User: The target is the macrophage migration inhibitory factor homolog from *Lineus longissimus*, with this sequence: MPVLTIKTNVEASKIPEGFKEETVALLSEILKEAQEGVFVIVDFNPDTTFGGEHNPCALCALESVGMFQTSHVPPEEIERVLGPHLCSKLGLEMDRMSILYNGRLLESNGKNNHKFSGNFGVS
The starting design is a minibinder: MSDEEDREKVARFILEKAREYGFDPDSVYVKADPELGYYFVRFTHRDDPDLILIMPIRIKTAKNRKKLVKKIKRMFKLAEAVFEALED

Modelled complex:
């Protein structure tokens, strides 16, 4: 069940209609997952920074248990498709966005009480 | 061909800087994508090979050594912060 979380300072009014649906379809194709099992979350915070700067930015995480074992698609190949798509739709420069690829197995995640909740852009 | 050699030199420079900032050389990988116009710097978490962070650097930015060094410094500090946030 892939989940893409997008933490950004890009306002919802600037995000094209249908962005989540288009992104779900793209991830479904890349990861070979049914669209119904793919989720996209946009977490808006106007104070989001990247490298200490407040210009438009995003810090993303693509989380899918066993992703590197089942899809056989290396993160670089996902990035080459997903990165330009997100930047085009959100109005971002590619070097103002990063993507964390988390393919950890469920047992590892359950034992490690870690969360994708970091404060990005600490100067 | 000359451009390809330059991109390989930039990739090596980024990897040398990784060591300077305390990253294990085996945990950092750099791939140029000239069609997109970026270097993709991959960071693999030290203790978890299924945690991978990718941070791009614009090839045009890398042509300016001063800008490249500044981008590298910020990129490695951000990567360290992202991985530390996942540990805590």
């Amino acid at each position: 069940m892939p989940v893409l979380t997008i933490k950004t300072n890009v306002e919802a009014s600037k995000i094209p209609e249908g962005f989540k649906e288009e992104t779900v379809a793209l991830l479904s194709e890349i990861l070979k997952e049914a669209q119904e099992g793919v989720f996209v979350i946009v977490d808006f915070n106007p104070d989001t920074t990247f490298g200490g700067e407040h210009n438009p930015c995003a810090l993303c995480a693509l989380e899918s248990v066993g992703m590197f074992q089942t899809s056989h698609v290396p993160p670089e190949e996902i990035e080459r498709v997903l990165g330009p798509h997100l930047c085009s739709k959100l109005g971002l420069e590619m070097d103002r966005m990063s993507i964390l690829y988390n393919g950890r197995l469920l047992e590892s995640n359950g034992k490690n009480n870690h969360k994708f909740s970091g404060n990005f852009g600490v100067s | 061909m000359s451009d390809e050699e330059d991109r390989e030199k930039v990739a090596r420079f980024i990897l040398e800087k990784a060591r300077e900032y305390g990253f294990d050389p085996d945990s950092v990988y750099v791939k140029a994508d000239p069609e997109l116009g970026y270097y993709f710097v991959r960071f693999t978490h030290r203790d978890d090979p299924d945690l991978i962070l990718i941070m791009p650097i614009r090839i045009k930015t890398a042509k300016n050594r001063k800008k490249l060094v500044k981008k590298i410094k910020r990129m490695f500090k951000l990567a360290e912060a992202v991985f530390e946030a996942l540990e805590d």
Nothing here has been measured in a binding experiment; the structures and the outcomes alike are computed. The first variant carries one substitution, L51Y, in strand 3 of the binder. How does it fare?

Model: L51Y is predicted to be damaging, so the starting design remains the best design so far. The binder's L51 packs on the target's N102 and R104. Y51 packs on L100 and N102 and adds an H-bond to N102, but it gives up R104. Nearby, the binder's D48 no longer packs on R104, and D50 no longer packs on F68. A likely reason is that the larger, more polar tyrosine disturbs its neighbors by more than its new H-bond repays.

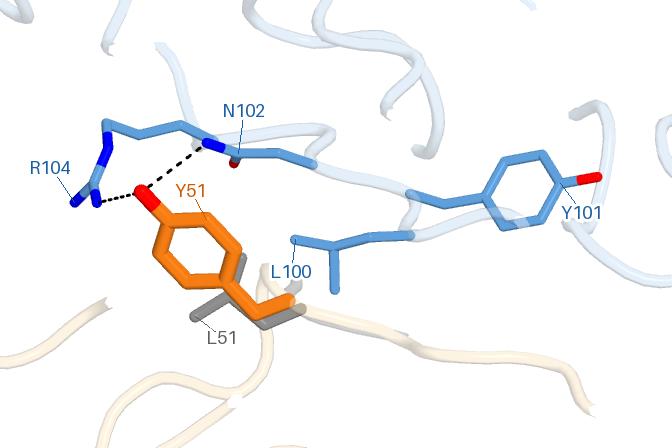
Close-up of L51Y, with the old side chain in gray, the new one in orange and the target's L100, Y101, N102 and R104 in blue. Throughout, dashed lines are the polar contacts of just the one model drawn; the discussion ignores those that don't recur across predictions.

User: What about D33N, D50S and L51N together? D33 is in strand 1, D50 in the loop before strand 3, and L51 at the start of that strand.

Model: This variant underperforms the best design so far in silico, and the starting design stays in place. D33 makes a salt bridge with the target's R80, while the neutral N33 hardly reaches it. D50 packs on F68, G103 and R104; S50 keeps only G103, along with the backbone-to-backbone H-bond there. N51 gains an H-bond to N102 but loses R104. The salt bridges from D48 to R104 and from R74 to E53 disappear too. Losing negative charge near R80 and R104 probably hurts, though the three substitutions can't be judged separately.

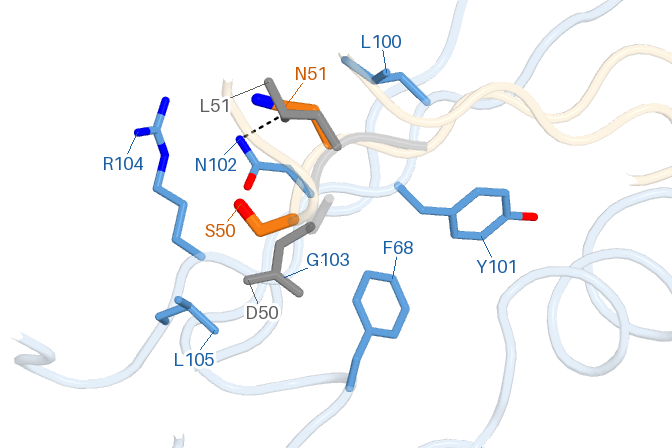
Close-up of D50S and L51N beside the target's F68, L100, Y101, N102, G103, R104 and L105.

User: Next is R74A, in helix 3, made on the starting design.

Model: R74A is predicted to be advantageous and becomes the best design so far. R74 forms a salt bridge with the target's E53, and A74 has only slight contact with G51, so a charge pair is lost. In exchange, the binder's M55 now packs on F50, and V82 packs on L59 and L100, although L86 lets go of F116. One plausible reading is that a small, nonpolar residue lets the greasy side chains around it settle better against the target, which would be worth more than the salt bridge.

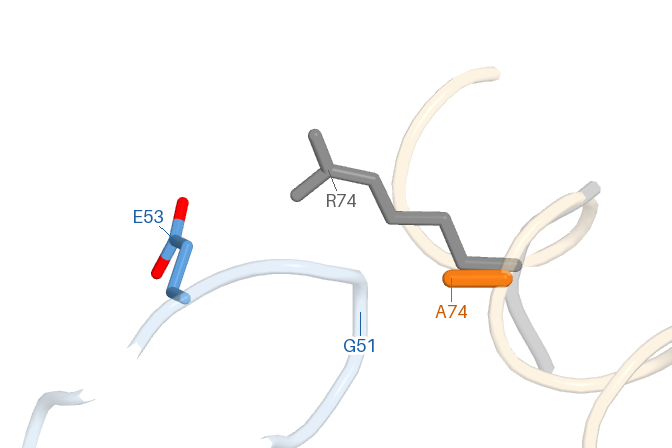
Close-up of R74A, with the target's G51 and E53.

User: With A74 in place, how does I52F with E87V do? I52 is in the middle of strand 3, and E87 is near the end of helix 3.

Model: The pair is predicted to be tolerated: it performs about the same as the best design so far, which is kept. F52 does what I52 did, packing on the target's F68 and P75 and holding a backbone-to-backbone H-bond with Y101. Residue 87 is only marginally near K115 with either side chain. Elsewhere, the binder's K31 gains a salt bridge with E77, and M55 loses F50. The likely reason for the even result is that one large nonpolar side chain replaces another at position 52.

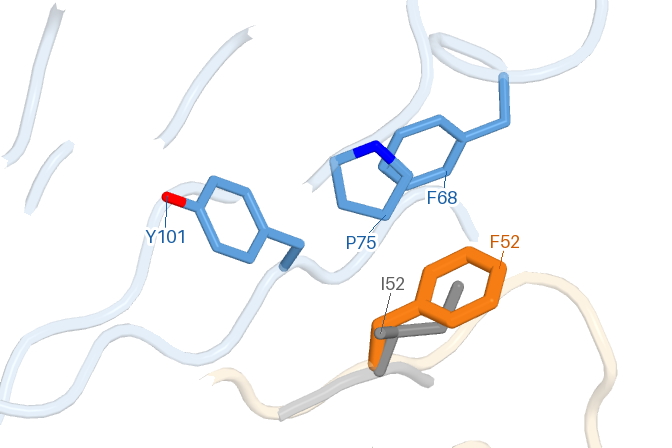
Close-up of I52F, with the target's F68, P75 and Y101.

User: And F83Y, in helix 3? It adds a single hydroxyl group.

Model: F83Y is predicted to be damaging, so the R74A design stays the best so far. The residue itself has little to do with the target: both F83 and Y83 only just approach L100. What changes is nearby, where the binder's M55 loses F50 and V82 loses L59. The added polar group may sit poorly in nonpolar surroundings, but the contacts explain the result only in part. The M55 loss also occurs in the tolerated I52F and E87V variant, so it says little by itself.

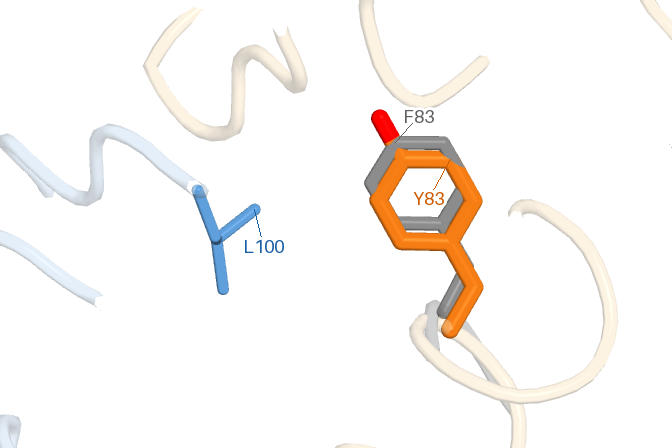
Close-up of F83Y, with the target's L100.

User: Now three at once: E35Y and L36I, in the loop between strands 1 and 2, and I54V, in strand 3.

Model: This combination falls far below the best design so far in the predictions and is not carried forward. E35 makes a salt bridge with the target's R80, whereas Y35 has no lasting contact. L36 packs on R80, but I36 is left with passing contacts to P84 and M94. V54 keeps E79, Y101 and the backbone-to-backbone H-bond with I99, yet loses P75 and E76. Y38 does gain an H-bond to the backbone of M94. Lost charge pairing and reduced packing around R80 could explain much of the drop, but no single substitution can be blamed.

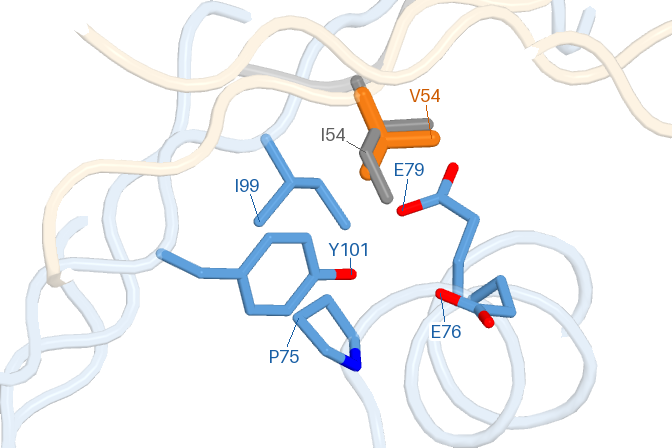
Close-up of I54V, with the target's P75, E76, E79, I99 and Y101.

User: What do V10M, in helix 1, and Y29D, in strand 1, do together?

Model: They are predicted to be advantageous, and the design carrying them along with R74A is now the best so far. The contacts don't show why. Residue 10 has no lasting target contact before or after. Y29 only brushes the target's E76, and D29 doesn't hold on to anything. The binder's K31 now packs on E76, while M55 loses both F50 and S98. The benefit may lie within the binder itself, but that is a guess, and the two substitutions aren't separated.

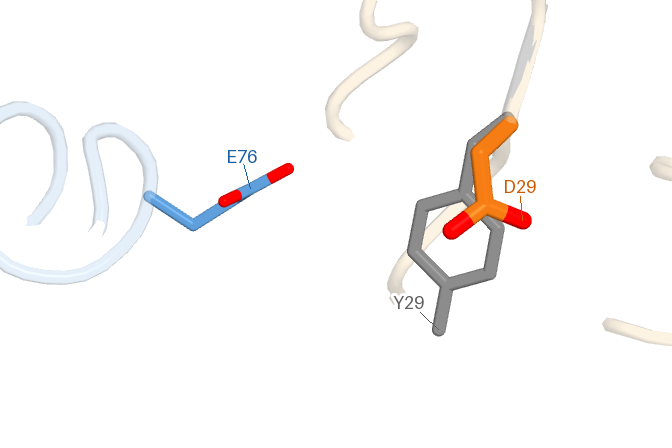
Close-up of Y29D, with the target's E76.

User: On that design, how about L36F with E87V?

Model: This variant underperforms in silico, and the best design so far is unchanged. F36 packs on the target's R80 and P84, just as L36 does, and residue 87 has no lasting target contact either way. The contact list therefore doesn't explain the loss. E87V was also present in the tolerated variant with I52F, which turns suspicion toward L36F without proving it. The larger, rigid aromatic ring may simply fit this loop less well than leucine.

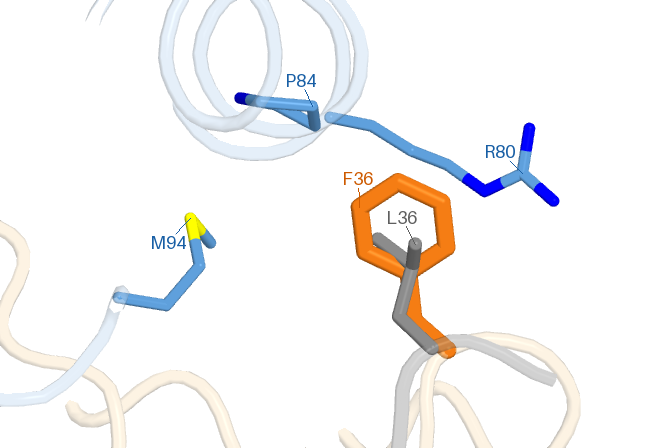
Close-up of L36F, with the target's R80, P84 and M94.

User: Then D48R and D50P, both in the loop before strand 3, with L78I in helix 3?

Model: The prediction is strongly damaging, and the best design so far stands. D48 pairs with the target's R104 in a salt bridge; R48 has the same charge as R104 and keeps no lasting contact. D50 packs on F68, G103 and R104 and makes an H-bond to Q69. P50 retains F68, G103 and the backbone-to-backbone H-bond with G103, but loses R104 and Q69. The binder's L51 also comes away from R104, while I78 still packs on F50, as L78 did. Replacing acids beside an arginine is the likeliest problem, though the three changes come as a set.

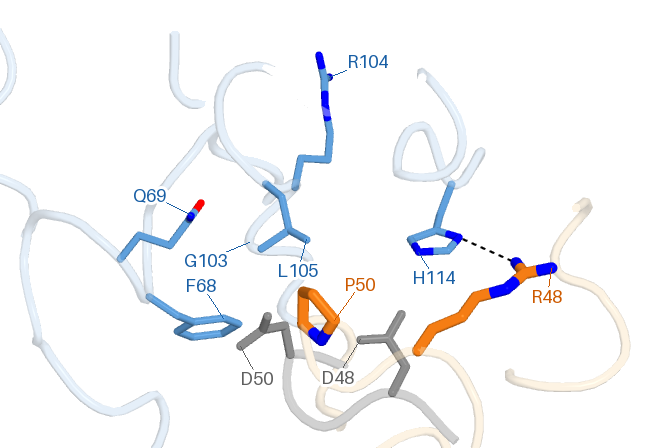
Close-up of D48R and D50P, with the target's F68, Q69, G103, R104, L105 and H114.

User: L51Y was tried on the starting design. Does it behave differently on the best design so far, which now has R74A, V10M and Y29D?

Model: No, it is again predicted to be damaging, and it is not kept. As before, the residue exchanges packing on the target's R104 for packing on L100 and an H-bond to N102, and the binder's D50 again loses F68. K71 does pick up packing on D95. The same outcome in two backgrounds suggests that the problem belongs to position 51, where a bulkier, more polar side chain seems to cost more than its H-bond returns.

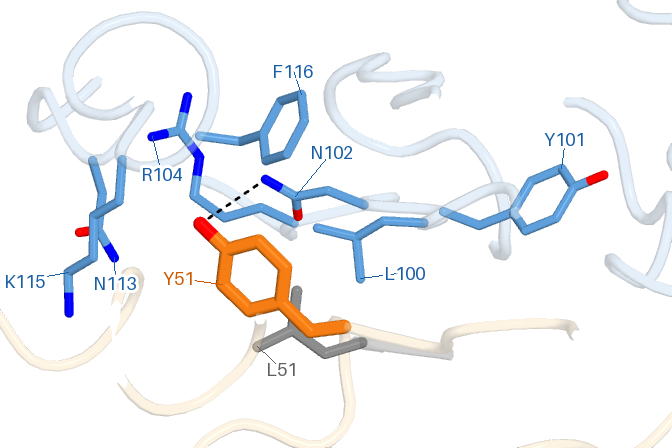
Close-up of L51Y in the later design, with the target's L100, Y101, N102, R104, N113, K115 and F116.

User: And S27T, in the loop ahead of strand 1?

Model: S27T is predicted to be neutral, so the best design so far is retained without it. Neither S27 nor T27 has a lasting contact with the target, and no other contact changes. Both side chains are small and carry a hydroxyl, so a negligible effect is unsurprising.

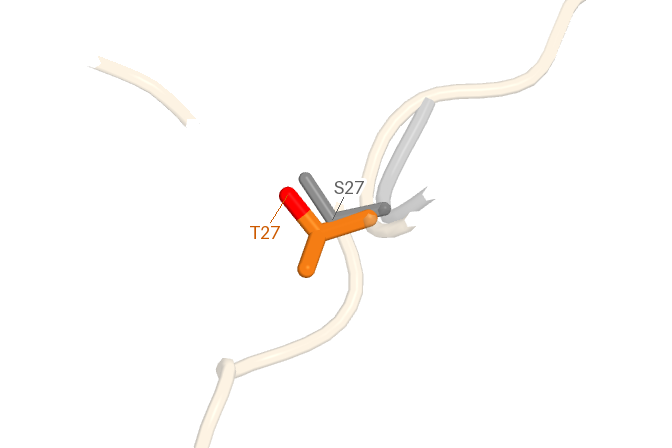
Close-up of S27T, where no target residue is near enough to be drawn.

User: How do D48Y, L78I and A85E do in combination? The latter two are in helix 3.

Model: Together they are predicted to be damaging, and the best design so far is kept. Y48 loses D48's packing and salt bridge with the target's R104. I78 still packs on F50. A85 packs on F120, whereas E85 makes only loose contact with residues 119 to 122. The binder's D50 also loses F68, L51 loses R104, and L86 loses L100. New contacts, including a salt bridge from E35 to R80, don't make up for this. Loss of the acid facing R104 is a reasonable suspect, but A85E could contribute as well.

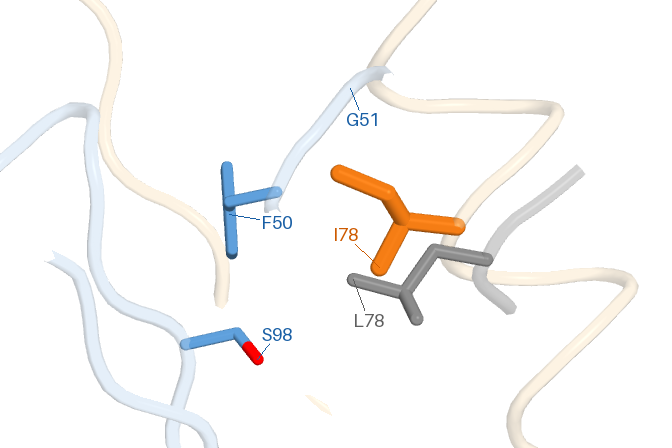
Close-up of L78I, with the target's F50, G51 and S98.

User: S27T comes back here with R42E, in strand 2, and I52L, in strand 3. What is the result?

Model: This variant outperforms the best design so far in silico and takes its place, so all three substitutions are carried forward. The surprise is at position 42. R42 makes a salt bridge with the target's E76, while E42 puts a like charge near it, though it still packs there. L52 repeats I52's contacts with F68 and P75 and its backbone-to-backbone H-bond with Y101. In helix 3, K70 gains a salt bridge with E53, and K71 and A74 both pack on F50; I54 loses P75 and E76. The closer contact of helix 3 may outweigh the poor charge match. S27T alone was neutral, so the gain probably comes from R42E, I52L or both.

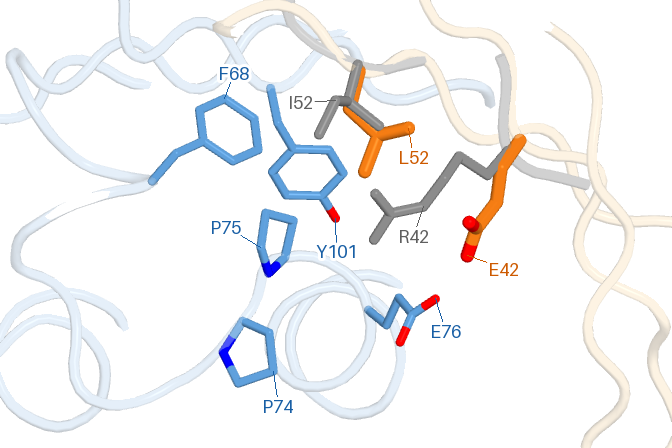
Close-up of R42E and I52L, with the target's F68, P74, P75, E76 and Y101.

User: With those in place, what does I54N do in strand 3?

Model: It is predicted to be damaging, and the best design so far is unchanged. I54 packs on the target's E79 and Y101. N54 gains an H-bond to E79 and keeps the backbone-to-backbone H-bond with I99, but it no longer packs on Y101. The binder's D33 also loses packing on R80, E42 on E76 and K71 on F50. This is a single substitution, so the result points to position 54 itself, where a polar side chain appears to be a poor substitute for a greasy one.

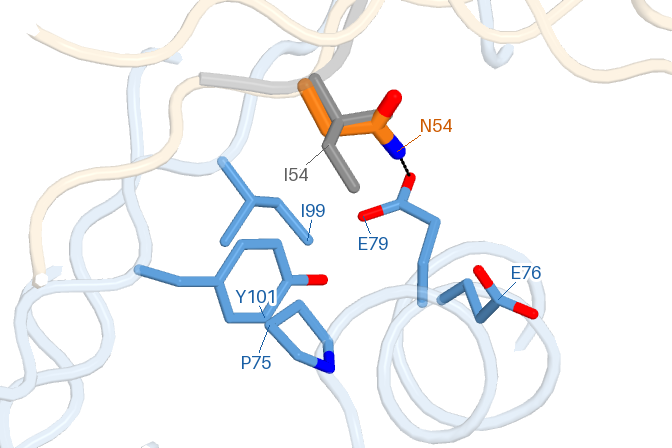
Close-up of I54N, with the target's P75, E76, E79, I99 and Y101.

User: What about L52F and I54T, both in strand 3, with L86D in helix 3?

Model: The variant is predicted to do far worse and is dropped. The model doesn't settle on a reliable placement for it, so there are no new contacts to interpret. In the best design so far, L52 packs on the target's F68 and P75, I54 on E79 and Y101, and L86 on L100. Introducing a polar residue at 54 and a charge at 86 probably weakens that nonpolar surface. Phenylalanine at 52 was tolerated earlier, in another background, but the shares of blame can't be divided here.

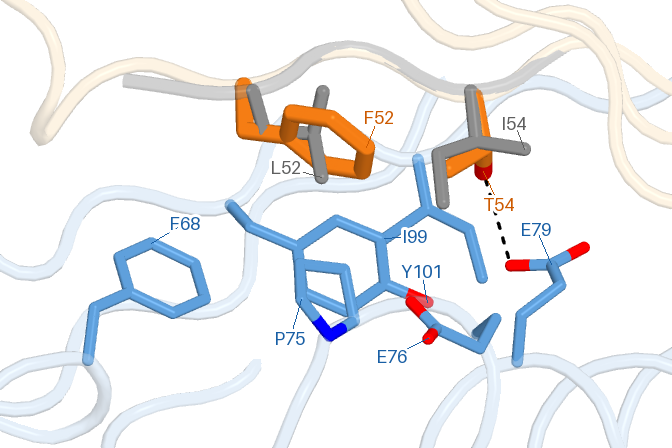
Close-up of L52F and I54T, with the target's F68, P75, E76, E79, I99 and Y101.

User: R7M, in helix 1, with L51Y and V82F, in helix 3?

Model: This one is also predicted to be heavily damaging, and the best design so far holds. Residue 7 has no lasting target contact in either form. Y51 packs on the target's L100, N102 and R104 this time. V82 packs on L59 and L100, but F82 keeps no steady contact at all. D48 stops packing on R104, and K71 and A74 both lose F50. The larger ring at position 82 may upset the fit of helix 3, but this variant alone can't separate that from L51Y.

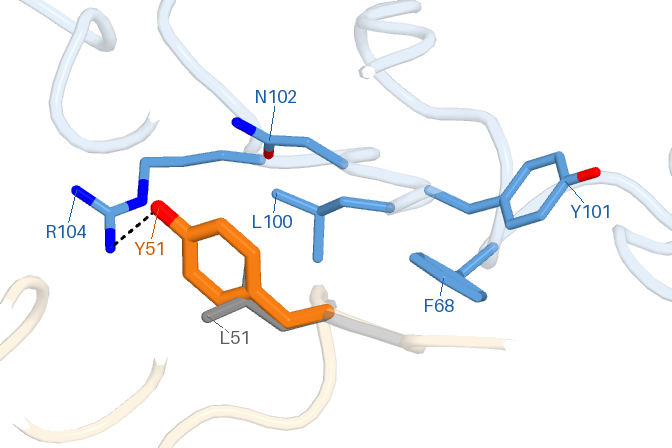
Close-up of L51Y in this combination, with the target's F68, L100, Y101, N102 and R104.

User: Then what does V82F do alone?

Model: By itself it is predicted to be severely damaging, and it is rejected. F82 still packs on the target's L59 and reaches F116, but it gives up L100, and K71 and A74 again lose F50. Valine and phenylalanine are both nonpolar, so size is the likely issue: the ring seems too bulky for this spot. The result also shows that V82F is enough to cause a large predicted drop without R7M or L51Y.

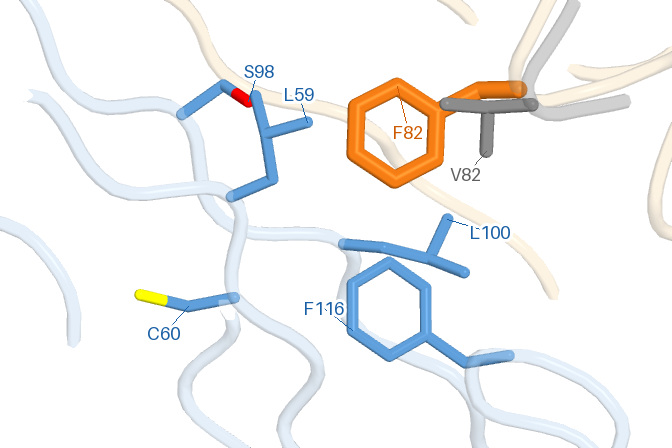
Close-up of V82F, with the target's L59, C60, S98, L100 and F116.

User: And D50M, L51V and I54V together?

Model: They are predicted to be damaging as a set, so the best design so far remains. M50 packs on the target's F68, Q69 and G103 and keeps the backbone-to-backbone H-bond with G103, but it loses R104 and the H-bond to Q69. V51 and V54 keep the contacts of L51 and I54, and E42 stops packing on E76. Removing the acid at position 50 is the clearest chemical loss, although the smaller side chains at 51 and 54 may also matter.

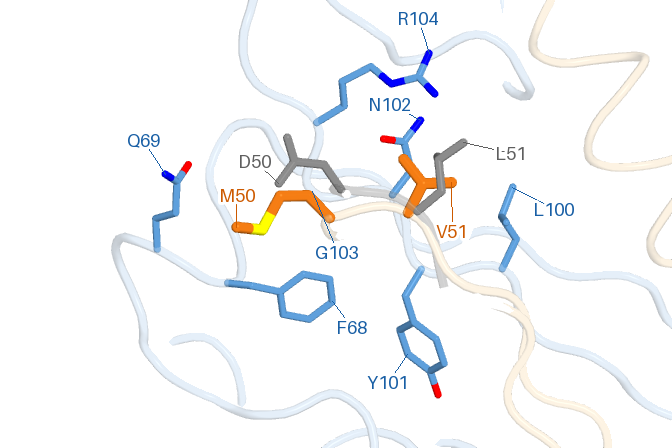
Close-up of D50M and L51V, with the target's F68, Q69, L100, Y101, N102, G103 and R104.

User: Which design is the overall best, and what does this target want from a binder?

Model: The overall best is the variant that brought in S27T, R42E and I52L on top of R74A, V10M and Y29D. It is predicted to be far better than the starting design. Its sequence is: MSDEEDREKMARFILEKAREYGFDPDTVDVKADPELGYYFVEFTHRDDPDLLLIMPIRIKTAKNRKKLVKKIKAMFKLAEAVFEALED

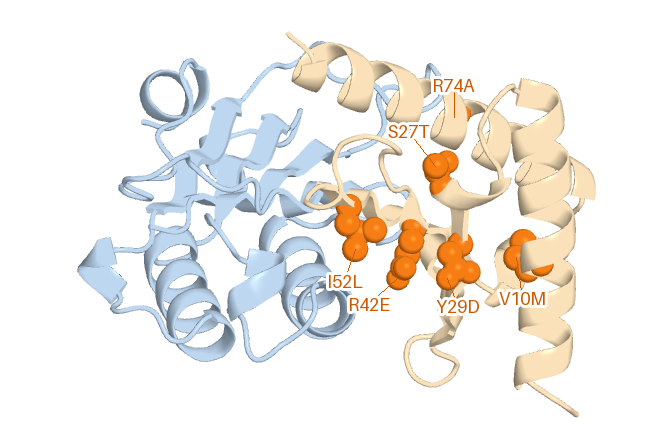
The whole final complex, with the target in pale blue, the binder in pale orange and the side chains that differ from the start as orange spheres.

The predictions favor a greasy strand 3 with acids just ahead of it. Position 52 wants a large nonpolar side chain against the target's F68 and P75: isoleucine and leucine both serve, and phenylalanine was tolerated once. Isoleucine is favored at 54, where asparagine alone is damaging. Leucine is favored at 51, where tyrosine alone fails twice; asparagine and valine appear only in losing combinations.

Aspartate suits positions 48 and 50, close to the target's R104, and position 33, which pairs with R80. Every variant that replaces one of these acids does worse, but always alongside other changes, so that lesson is probable rather than proven.

Helix 3 wants a close, nonpolar fit against F50, L59 and L100. Small alanine is favored at 74 and valine at 82, where phenylalanine alone is strongly damaging. F83 is best left alone, and a charge at 86 is a risk. Lysines at 70 and 71 suit the acidic E53 and D95.

Two cautions remain. A salt bridge isn't always worth keeping: R74A gives one up and is predicted to gain, and R42E does the same within a winning set. Nor does an added H-bond guarantee improvement, as L51Y and I54N show. What the predictions disfavor most clearly is extra bulk at 82 and polar replacements in the greasy part of strand 3.